# Antibody variants against a cupin barrel protein

The target was a Cupin 2 conserved barrel domain-containing protein.

Target sequence: MKVTRLFEDGNGQSHFEDVDIPLSDTEDIGRLSSVLQATGVIFRKTEGDYDFDWHPAPSRRLIVMLDGSVEITAGDGETRIFNTGDIVLAEDTQGRGHRSRAVDGKPRKSLFILLD

Starting antibody Fv, numbered sequentially along each chain: VH: EVQLQESGPSLVKPSQTLSLTCSVTGDSSKIKAVSWIRKFPGNKLEYMGYINGAGDTSYHPSLKSRISITRDTSKNQHYLQLSSVTTEDTATYYCANLQFDYWGEGTLVTVSA VL: DIVLTQSPATLSVTPGDSVSLSCRASQSAADEFHWYQQKSHESPRLLIKYMLILESGIPSRFSGSGSGTDFTLSINSVETEDFGMYFCQQQNFKSTTFGGGTKLEIK

Predicted complex (target, then binder):
């Protein structure tokens, strides 16, 4: 199951990496990952004028796009757009971080799952 | 376990430069970015600025002309310099990580003739 | 810039009382709002992150609430170890600010 990882290198620059969450077959309920421990969940609605300059992720987290889109630029300059249903694992907590802004002036809804 | 510890002189004369060191010990991989905060007599906290894991700095506007935050990554040390001090700079100085969930013990610096 | 105004400046209570501490922001601050405790001769300690989430090791008698510009730290049944200073804090990529603090003291 694909997730985009946003991580830092040894020099504090962030990068994207596509990762697969391993899933295992079950008898009756489909394919499941191992249990991931979480410390909290934050529901977020972000307005269409959102444009934040370089900032780290406040803590290690999953960002689940529930509605709309976000543009994220990593420290290496790569820019990606994440749409409804996309999941980002943000781990860039200590270095330059990333930039994020709204797409097409539209608001979005997301879920933050805190992992630390 | 990770720890932060401030060190430096406890007394500085007016017009001199205040210089402090923040040392990160233990699991230093957990803290690569450091903020400086001070607490004045009367218990007011003031955020001063940071240096991140990439070496970028950000300073509070009221201090921007007098403050410098630097680091030595090989020593896991971060440095605060505040120039042209006055008695108004008397405070307890703390270093903390960027998330403010790890704090040093603080060091009292008195600015007095 | 966002100014955080805490009230009251001092709150005198007896152990066992329940209390609420107020922090008001000059403009919306909900995205990165946190509460800290500082006891005498100690460093600040993170209590509540993101308005609502207790930091690990913080007793469940502490809780946070609020929205937009008005935020509250609640302590249900104050214990003697809870006396000290309490600070609110907000952070965005442009600024970090602390409130002026509320001193919680024994009556």
């Amino acid at each position: 199951m694909k997730v985009t990882r946003l991580f830092e290198d040894g020099n504090g620059q962030s990068h994207f990496e596509d990762v697969d969450i391993p899933l295992s077959d079950t008898e009756d309920i489909g394919r499941l990952s191992s249990v991931l421990q979480a410390t909290g969940v934050i529901f977020r609605k972000t307005e269409g004028d959102y444009d934040f300059d370089w900032h780290p992720a406040p803590s290690r987290r999953l960002i689940v796009m529930l509605d709309g889109s976000v543009e994220i630029t990593a420290g290496d300059g790569e820019t990606r757009i994440f749409n409804t249903g996309d999941i980002v694992l943000a781990e860039d907590t200590q270095g330059r971080g990333h930039r994020s802004r709204a797409v097409d002036g539209k608001p979005r809804k997301s879920l933050f799952i805190l992992l630390d | 376990e990770v720890q932060l510890q401030e060190s430096g002189p406890s007394l500085v004369k007016p017009s001199q430069t205040l210089s402090l060191t923040c040392s990160v010990t233990g699991d230093s991989s957990k803290i690569k970015a450091v903020s400086w905060i001070r607490k004045f007599p009367g218990n007011k906290l003031e955020y001063m600025g940071y240096i991140n894991g990439a070496g970028d700095t950000s300073y509070h506007p009221s201090l921007k002309s007098r403050i410098s935050i630097t680091r030595d990554t090989s020593k896991n040390q971060h440095y605060l310099q505040l120039s042209s001090v006055t008695t108004e700079d008397t405070a307890t100085y703390y270093c903390a990580n960027l998330q403010f969930d790890y704090w040093g013990e603080g060091t009292l610096v008195t600015v007095s003739a | 810039d966002i100014v955080l105004t805490q009230s009251p400046a001092t709150l005198s209570v007896t152990p066992g009382d329940s209390v609420s501490l107020s922090c008001r922001a000059s403009q919306s601050a909900a995205d990165e709002f946190h509460w800290y405790q500082q006891k005498s001769h100690e460093s600040p300690r993170l209590l509540i992150k993101y308005m609502l989430i207790l930091e690990s090791g913080i007793p469940s008698r502490f809780s946070g609430s609020g929205s937009g510009t008005d935020f509250t730290l609640s302590i249900n049944s104050v214990e003697t170890e809870d006396f000290g200073m309490y600070f609110c804090q907000q952070q965005n990529f442009k600024s970090t600010t602390f409130g002026g603090g509320t001193k919680l003291e024994i009556k």

All structures and binding changes described here were computed predictions, not measurements.

## Heavy-chain p.Gly53His + heavy-chain p.Gln99Thr + light-chain p.Tyr50Asp

Heavy-chain Gly53 (CDR-H2) shared a backbone hydrogen bond with target Gln94, and Gln99 (CDR-H3) bonded to the backbone of target Thr93. Light-chain Tyr50 (CDR-L2) lay against target Ile42, Pro58 and Leu114 and hydrogen-bonded to Arg61. Predicted binding by the triple variant trailed far behind that of the parent sequence. No reliable complex emerged, and the loss could not be assigned to any one replacement.

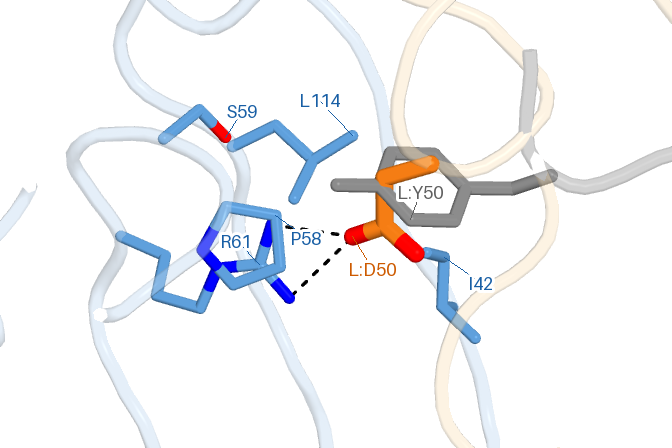
Light-chain p.Tyr50Asp (old side chain gray, new orange) near target Ile42, Pro58, Ser59, Arg61 and Leu114 (blue). These views use one predicted model apiece and draw its polar contacts as dashes; some don't hold up in repeat predictions, and the text doesn't count them.

## Light-chain p.Gln91Arg

Gln91, in CDR-L3, had no persistent target contact. The replacement, compared with the parent sequence, was predicted to enhance affinity and was carried forward. Arginine added length and positive charge but formed no lasting contact either, leaving the gain unexplained.

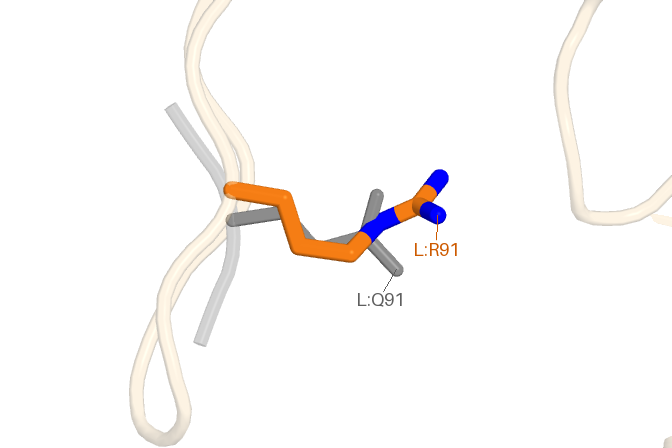
Light-chain p.Gln91Arg, with no target residue close enough to draw.

## Heavy-chain p.Gln99Trp

The Gln99 side chain hydrogen-bonded to the backbone of Thr93, in a target loop. The variant showed much poorer predicted binding. It could not be placed with confidence, perhaps because a bulky, rigid indole could not reproduce the bonding of a flexible amide.

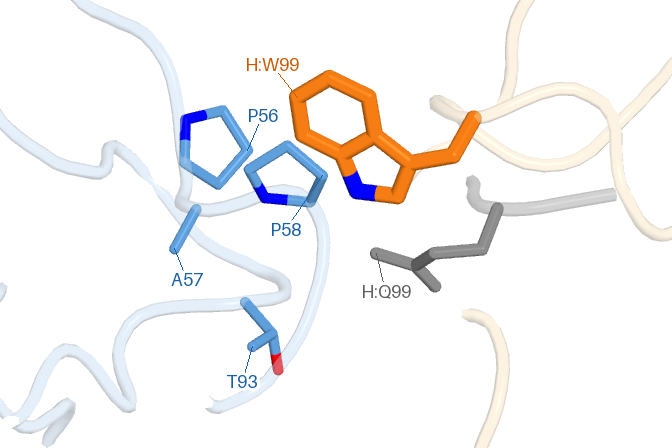
Heavy-chain p.Gln99Trp near target Pro56, Ala57, Pro58 and Thr93.

## Heavy-chain p.Leu98Ser

Leu98, in CDR-H3, rested against target Pro56. Modelling indicated that serine greatly weakened the interface. The binding arrangement became uncertain, plausibly because a small polar group could not cover the proline ring as leucine had.

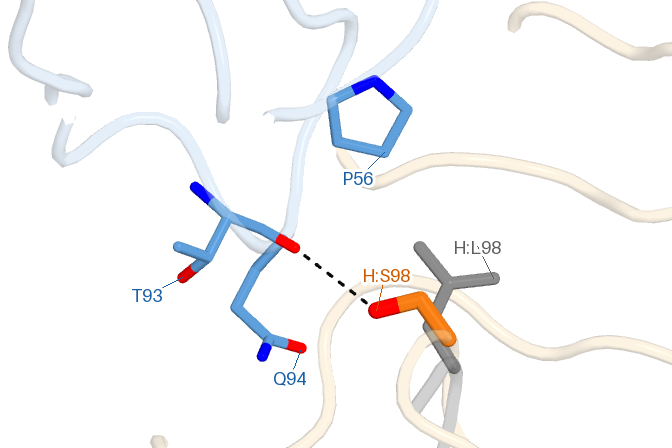
Heavy-chain p.Leu98Ser near target Pro56, Thr93 and Gln94.

## Light-chain p.Ile53Ser

Ile53, in CDR-L2, only grazed the target strand residues Thr39, Gly40 and Leu114. The variant was predicted to be a far worse binder than the parent sequence. No dependable complex was found. Isoleucine may have shielded this patch or supported its own loop, although such light contacts hardly explained so large a loss.

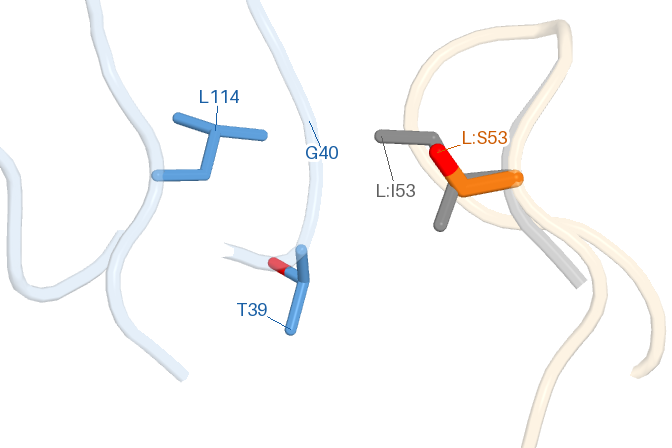
Light-chain p.Ile53Ser, overlaid on the parent pose, near target Thr39, Gly40 and Leu114.

## Light-chain p.Glu32Asp

Glu32, in CDR-L1, leaned on target Pro58. With aspartate installed, the antibody was expected to be a greatly inferior binder. Its placement became unreliable. Aspartate kept the charge but lacked one methylene group, suggesting that reach or packing mattered here.

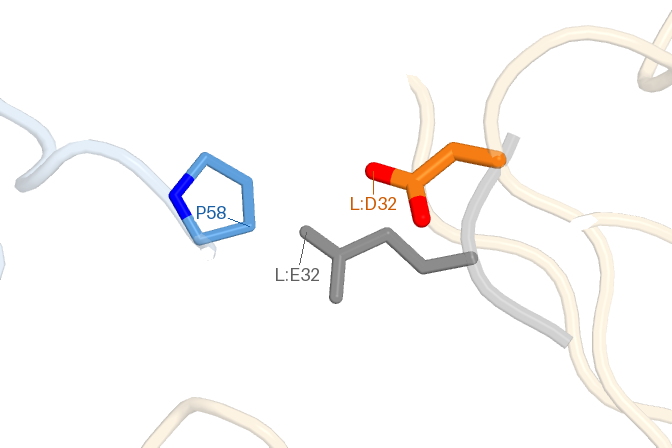
Light-chain p.Glu32Asp near target Pro58.

## Heavy-chain p.Gly53Ala

Gly53 met target Gln94 through a hydrogen bond between their backbones. Predicted binding by the variant surpassed that of the parent sequence, and alanine was retained. The bond survived, and the residue now also nestled against Gln94. The methyl group probably filled a small gap without displacing the backbone.

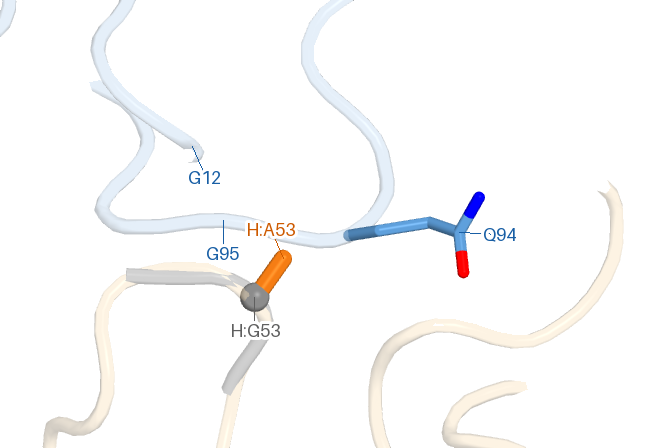
Heavy-chain p.Gly53Ala near target Gly12, Gln94 and Gly95.

## Heavy-chain p.Ala33Gly

Ala33, in CDR-H1, also sat against target Gln94. Glycine, compared with the parent residue, was predicted to reduce affinity sharply. Only a glancing contact remained. Removing the methyl group likely left a void and may have loosened the loop.

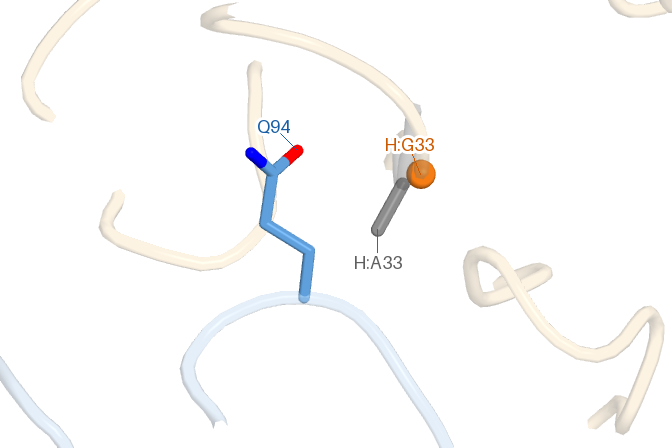
Heavy-chain p.Ala33Gly near target Gln94.

## Heavy-chain p.Lys32Arg

Lys32, in CDR-H1, lay along target Gln94 and bonded to it through its own backbone. The variant showed better predicted binding and became the parent sequence. Arginine preserved the backbone bond and formed a salt bridge with Glu8 on a target strand. Its longer side chain and broad guanidinium group probably reached partners that lysine could not.

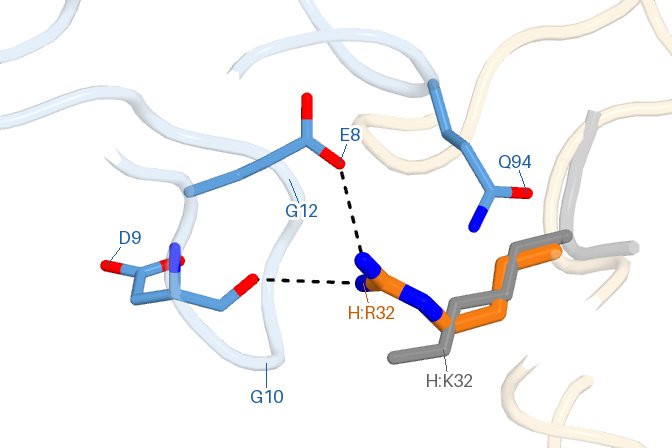
Heavy-chain p.Lys32Arg near target Glu8, Asp9, Gly10, Gly12 and Gln94.

## Heavy-chain p.Ala33Phe

The methyl group of Ala33 abutted target Gln94. According to the model, phenylalanine severely weakened the interface. No convincing complex resulted. Together with the glycine variant, this suggested a space that suited a methyl group but could not hold a ring.

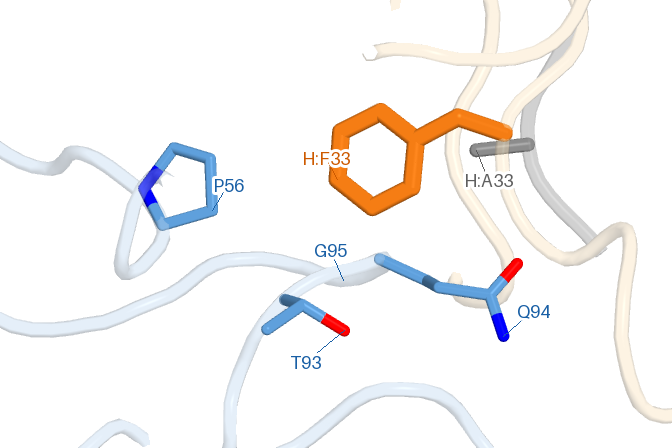
Heavy-chain p.Ala33Phe, overlaid on the parent pose, near target Pro56, Thr93, Gln94 and Gly95.

## Heavy-chain p.Asp101Glu

Asp101, in CDR-H3, made no sustained target contact. The variant was predicted to be about as good a binder as the parent sequence and was not adopted. Glutamate also stayed clear of the target, so its extra length presumably mattered little.

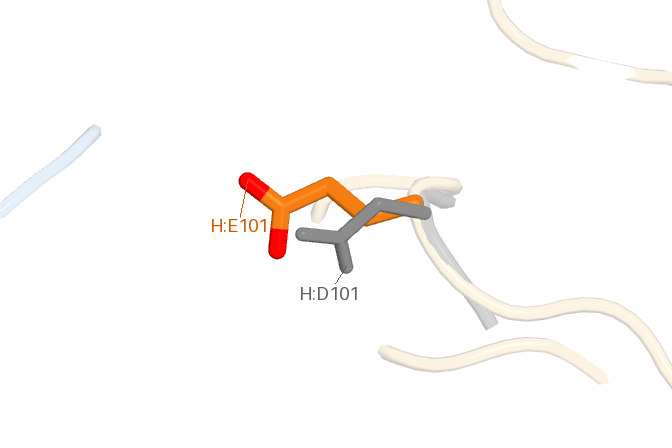
Heavy-chain p.Asp101Glu, with no target residue close enough to draw.

## Heavy-chain p.Ile31Val + light-chain p.Asn92Asp + light-chain p.Thr96Ser

Heavy-chain Ile31 (CDR-H1) brushed target Gln94, while light-chain Asn92 and Thr96 (CDR-L3) had no stable target contacts in the parent sequence. With these replacements installed, the antibody was expected to be a superior binder, and all three were kept. Valine still skimmed Gln94, and the other two gained no partners. The contacts neither explained the improvement nor singled out one replacement.

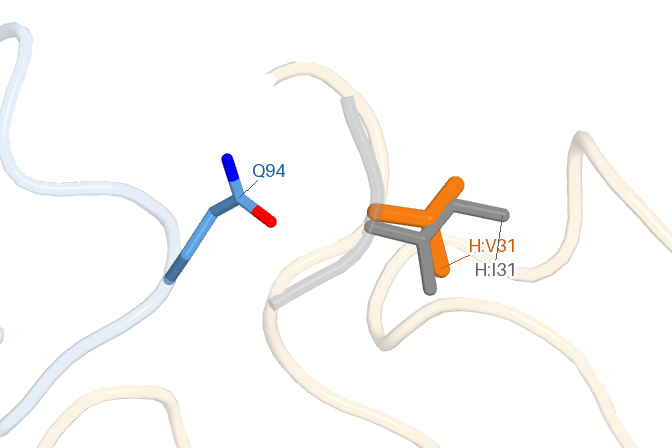
Heavy-chain p.Ile31Val near target Gln94.

## Heavy-chain p.Gln99Met

Gln99 now hydrogen-bonded to the backbones of both target Pro58 and Thr93. Predicted binding by the variant fell far short of that of the parent sequence. Methionine touched target Ser59 but made neither bond, and heavy-chain Leu98 lost its packing against target Gln94. Since methionine resembles glutamine in size, this result, like that for tryptophan, pointed to a need for the amide.

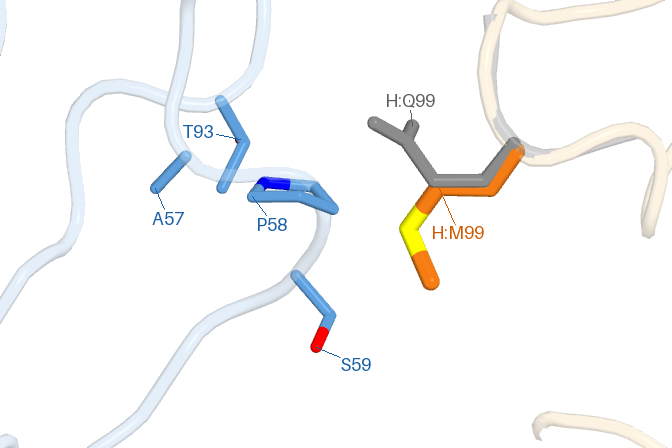
Heavy-chain p.Gln99Met near target Ala57, Pro58, Ser59 and Thr93.

## Heavy-chain p.Arg32Asn

In the current parent sequence, Arg32 bonded to the backbone of target Asp9, besides packing against and backbone-bonding to Gln94. Asparagine was predicted to reduce affinity greatly. It kept the Gln94 contacts but lost the Asp9 bond, probably being too short to reach, and it lacked a charge to complement this acidic stretch.

Elsewhere, heavy-chain Ala54 left target Arg96 and light-chain Ile53 left target Thr39. Light-chain Tyr50 gained packing against target Ile42 and Pro58, and light-chain Lys94 formed a salt bridge with target Asp53, but these evidently did not compensate.

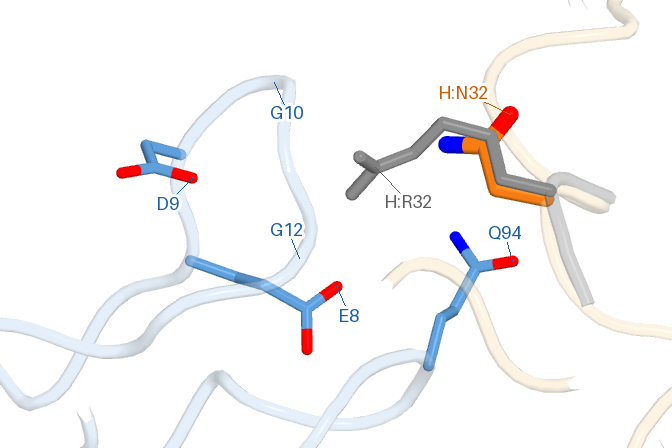
Heavy-chain p.Arg32Asn near target Glu8, Asp9, Gly10, Gly12 and Gln94.

## Light-chain p.Ala29Val

Ala29, in CDR-L1, had no consistent target contact. The variant showed essentially unchanged predicted binding and was set aside. Valine also found no partner, and its added bulk was apparently tolerated away from the interface.

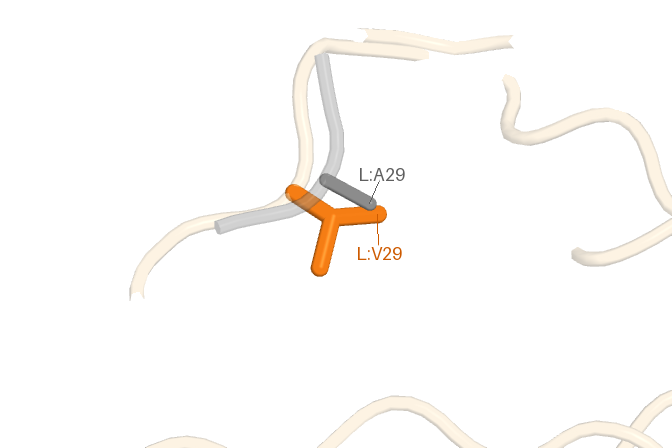
Light-chain p.Ala29Val, with no target residue close enough to draw.

## Heavy-chain p.Ala33Tyr + light-chain p.Glu32Trp + light-chain p.Arg91Asn

Heavy-chain Ala33 pressed against target Gln94. Light-chain Glu32 rested on target Pro58, which light-chain Arg91 now lightly touched. The model indicated that the combination drastically weakened the interface. No trustworthy arrangement remained. Tyrosine may have crowded the site as phenylalanine seemed to, but the three effects could not be separated.

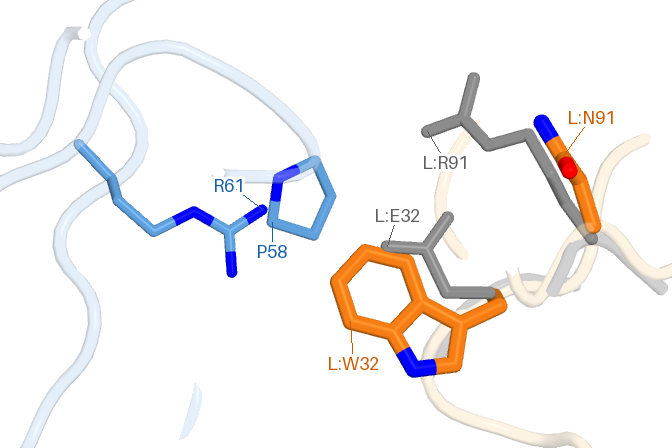
Light-chain p.Glu32Trp + p.Arg91Asn, overlaid on the parent pose, near target Pro58 and Arg61.

## Heavy-chain p.Ser29Asp

Ser29, in CDR-H1, hydrogen-bonded through its backbone to target Gln94. The variant was predicted to bind about as well as the parent sequence, which was retained. Aspartate kept the bond, likely because it did not depend on the side chain. A salt bridge also appeared between light-chain Lys94 and target Asp53, without evident benefit.

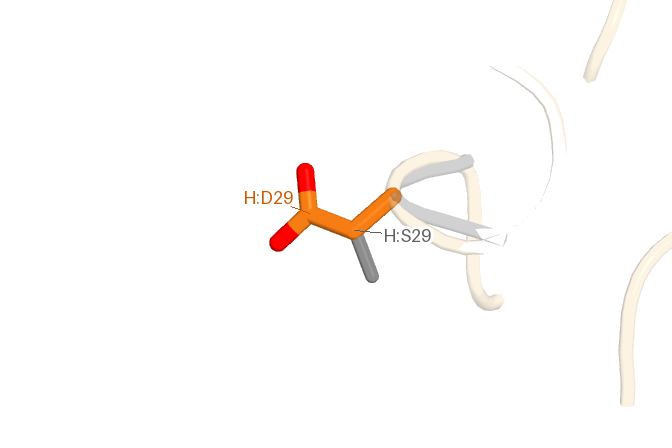
Heavy-chain p.Ser29Asp, with no target residue close enough to draw.

## The resulting design

The best design carried heavy-chain p.Ile31Val + p.Lys32Arg + p.Gly53Ala and light-chain p.Gln91Arg + p.Asn92Asp + p.Thr96Ser. It was predicted to bind far better than the starting antibody, with a confidently modelled interface.

Final sequence: VH: EVQLQESGPSLVKPSQTLSLTCSVTGDSSKVRAVSWIRKFPGNKLEYMGYINAAGDTSYHPSLKSRISITRDTSKNQHYLQLSSVTTEDTATYYCANLQFDYWGEGTLVTVSA VL: DIVLTQSPATLSVTPGDSVSLSCRASQSAADEFHWYQQKSHESPRLLIKYMLILESGIPSRFSGSGSGTDFTLSINSVETEDFGMYFCQQRDFKSSTFGGGTKLEIK

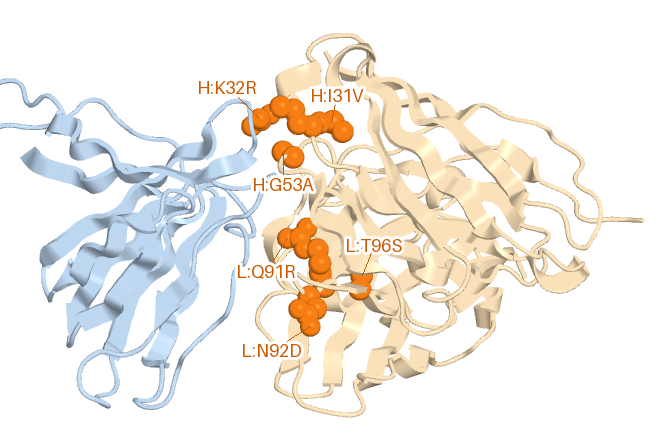
The final complex, with the target pale blue, the binder pale orange and side chains differing from the start as orange spheres.

## What the predictions favored

The predictions favored a close heavy-chain fit around the target's Thr93–Arg96 loop. Residues 29, 32 and 53 bonded to target Gln94 through their backbones, while alanines at 33 and 53 and leucine at 98 packed against it. Two long polar side chains reached target backbone: Arg32 to Asp9, and Gln99 to Pro58 and Thr93.

On the light chain, the favored design placed Glu32 against target Pro58 and Ile53 against target Thr39. Tyr50 bonded to target Ser59 and Arg61 and covered Leu114, while Phe93 lay on target Phe52, His55 and Pro56, although neither residue was tested alone. Arginine was preferred to glutamine at light-chain 91, for no clear structural reason.

The predictions disfavored glycine or an aromatic ring at heavy-chain 33, loss of the amide at heavy-chain 99, and the shorter, polar substitutes tried at heavy-chain 32 and 98 and light-chain 32 and 53. At these positions, the target appeared to demand the appropriate size and reach as well as suitable chemistry.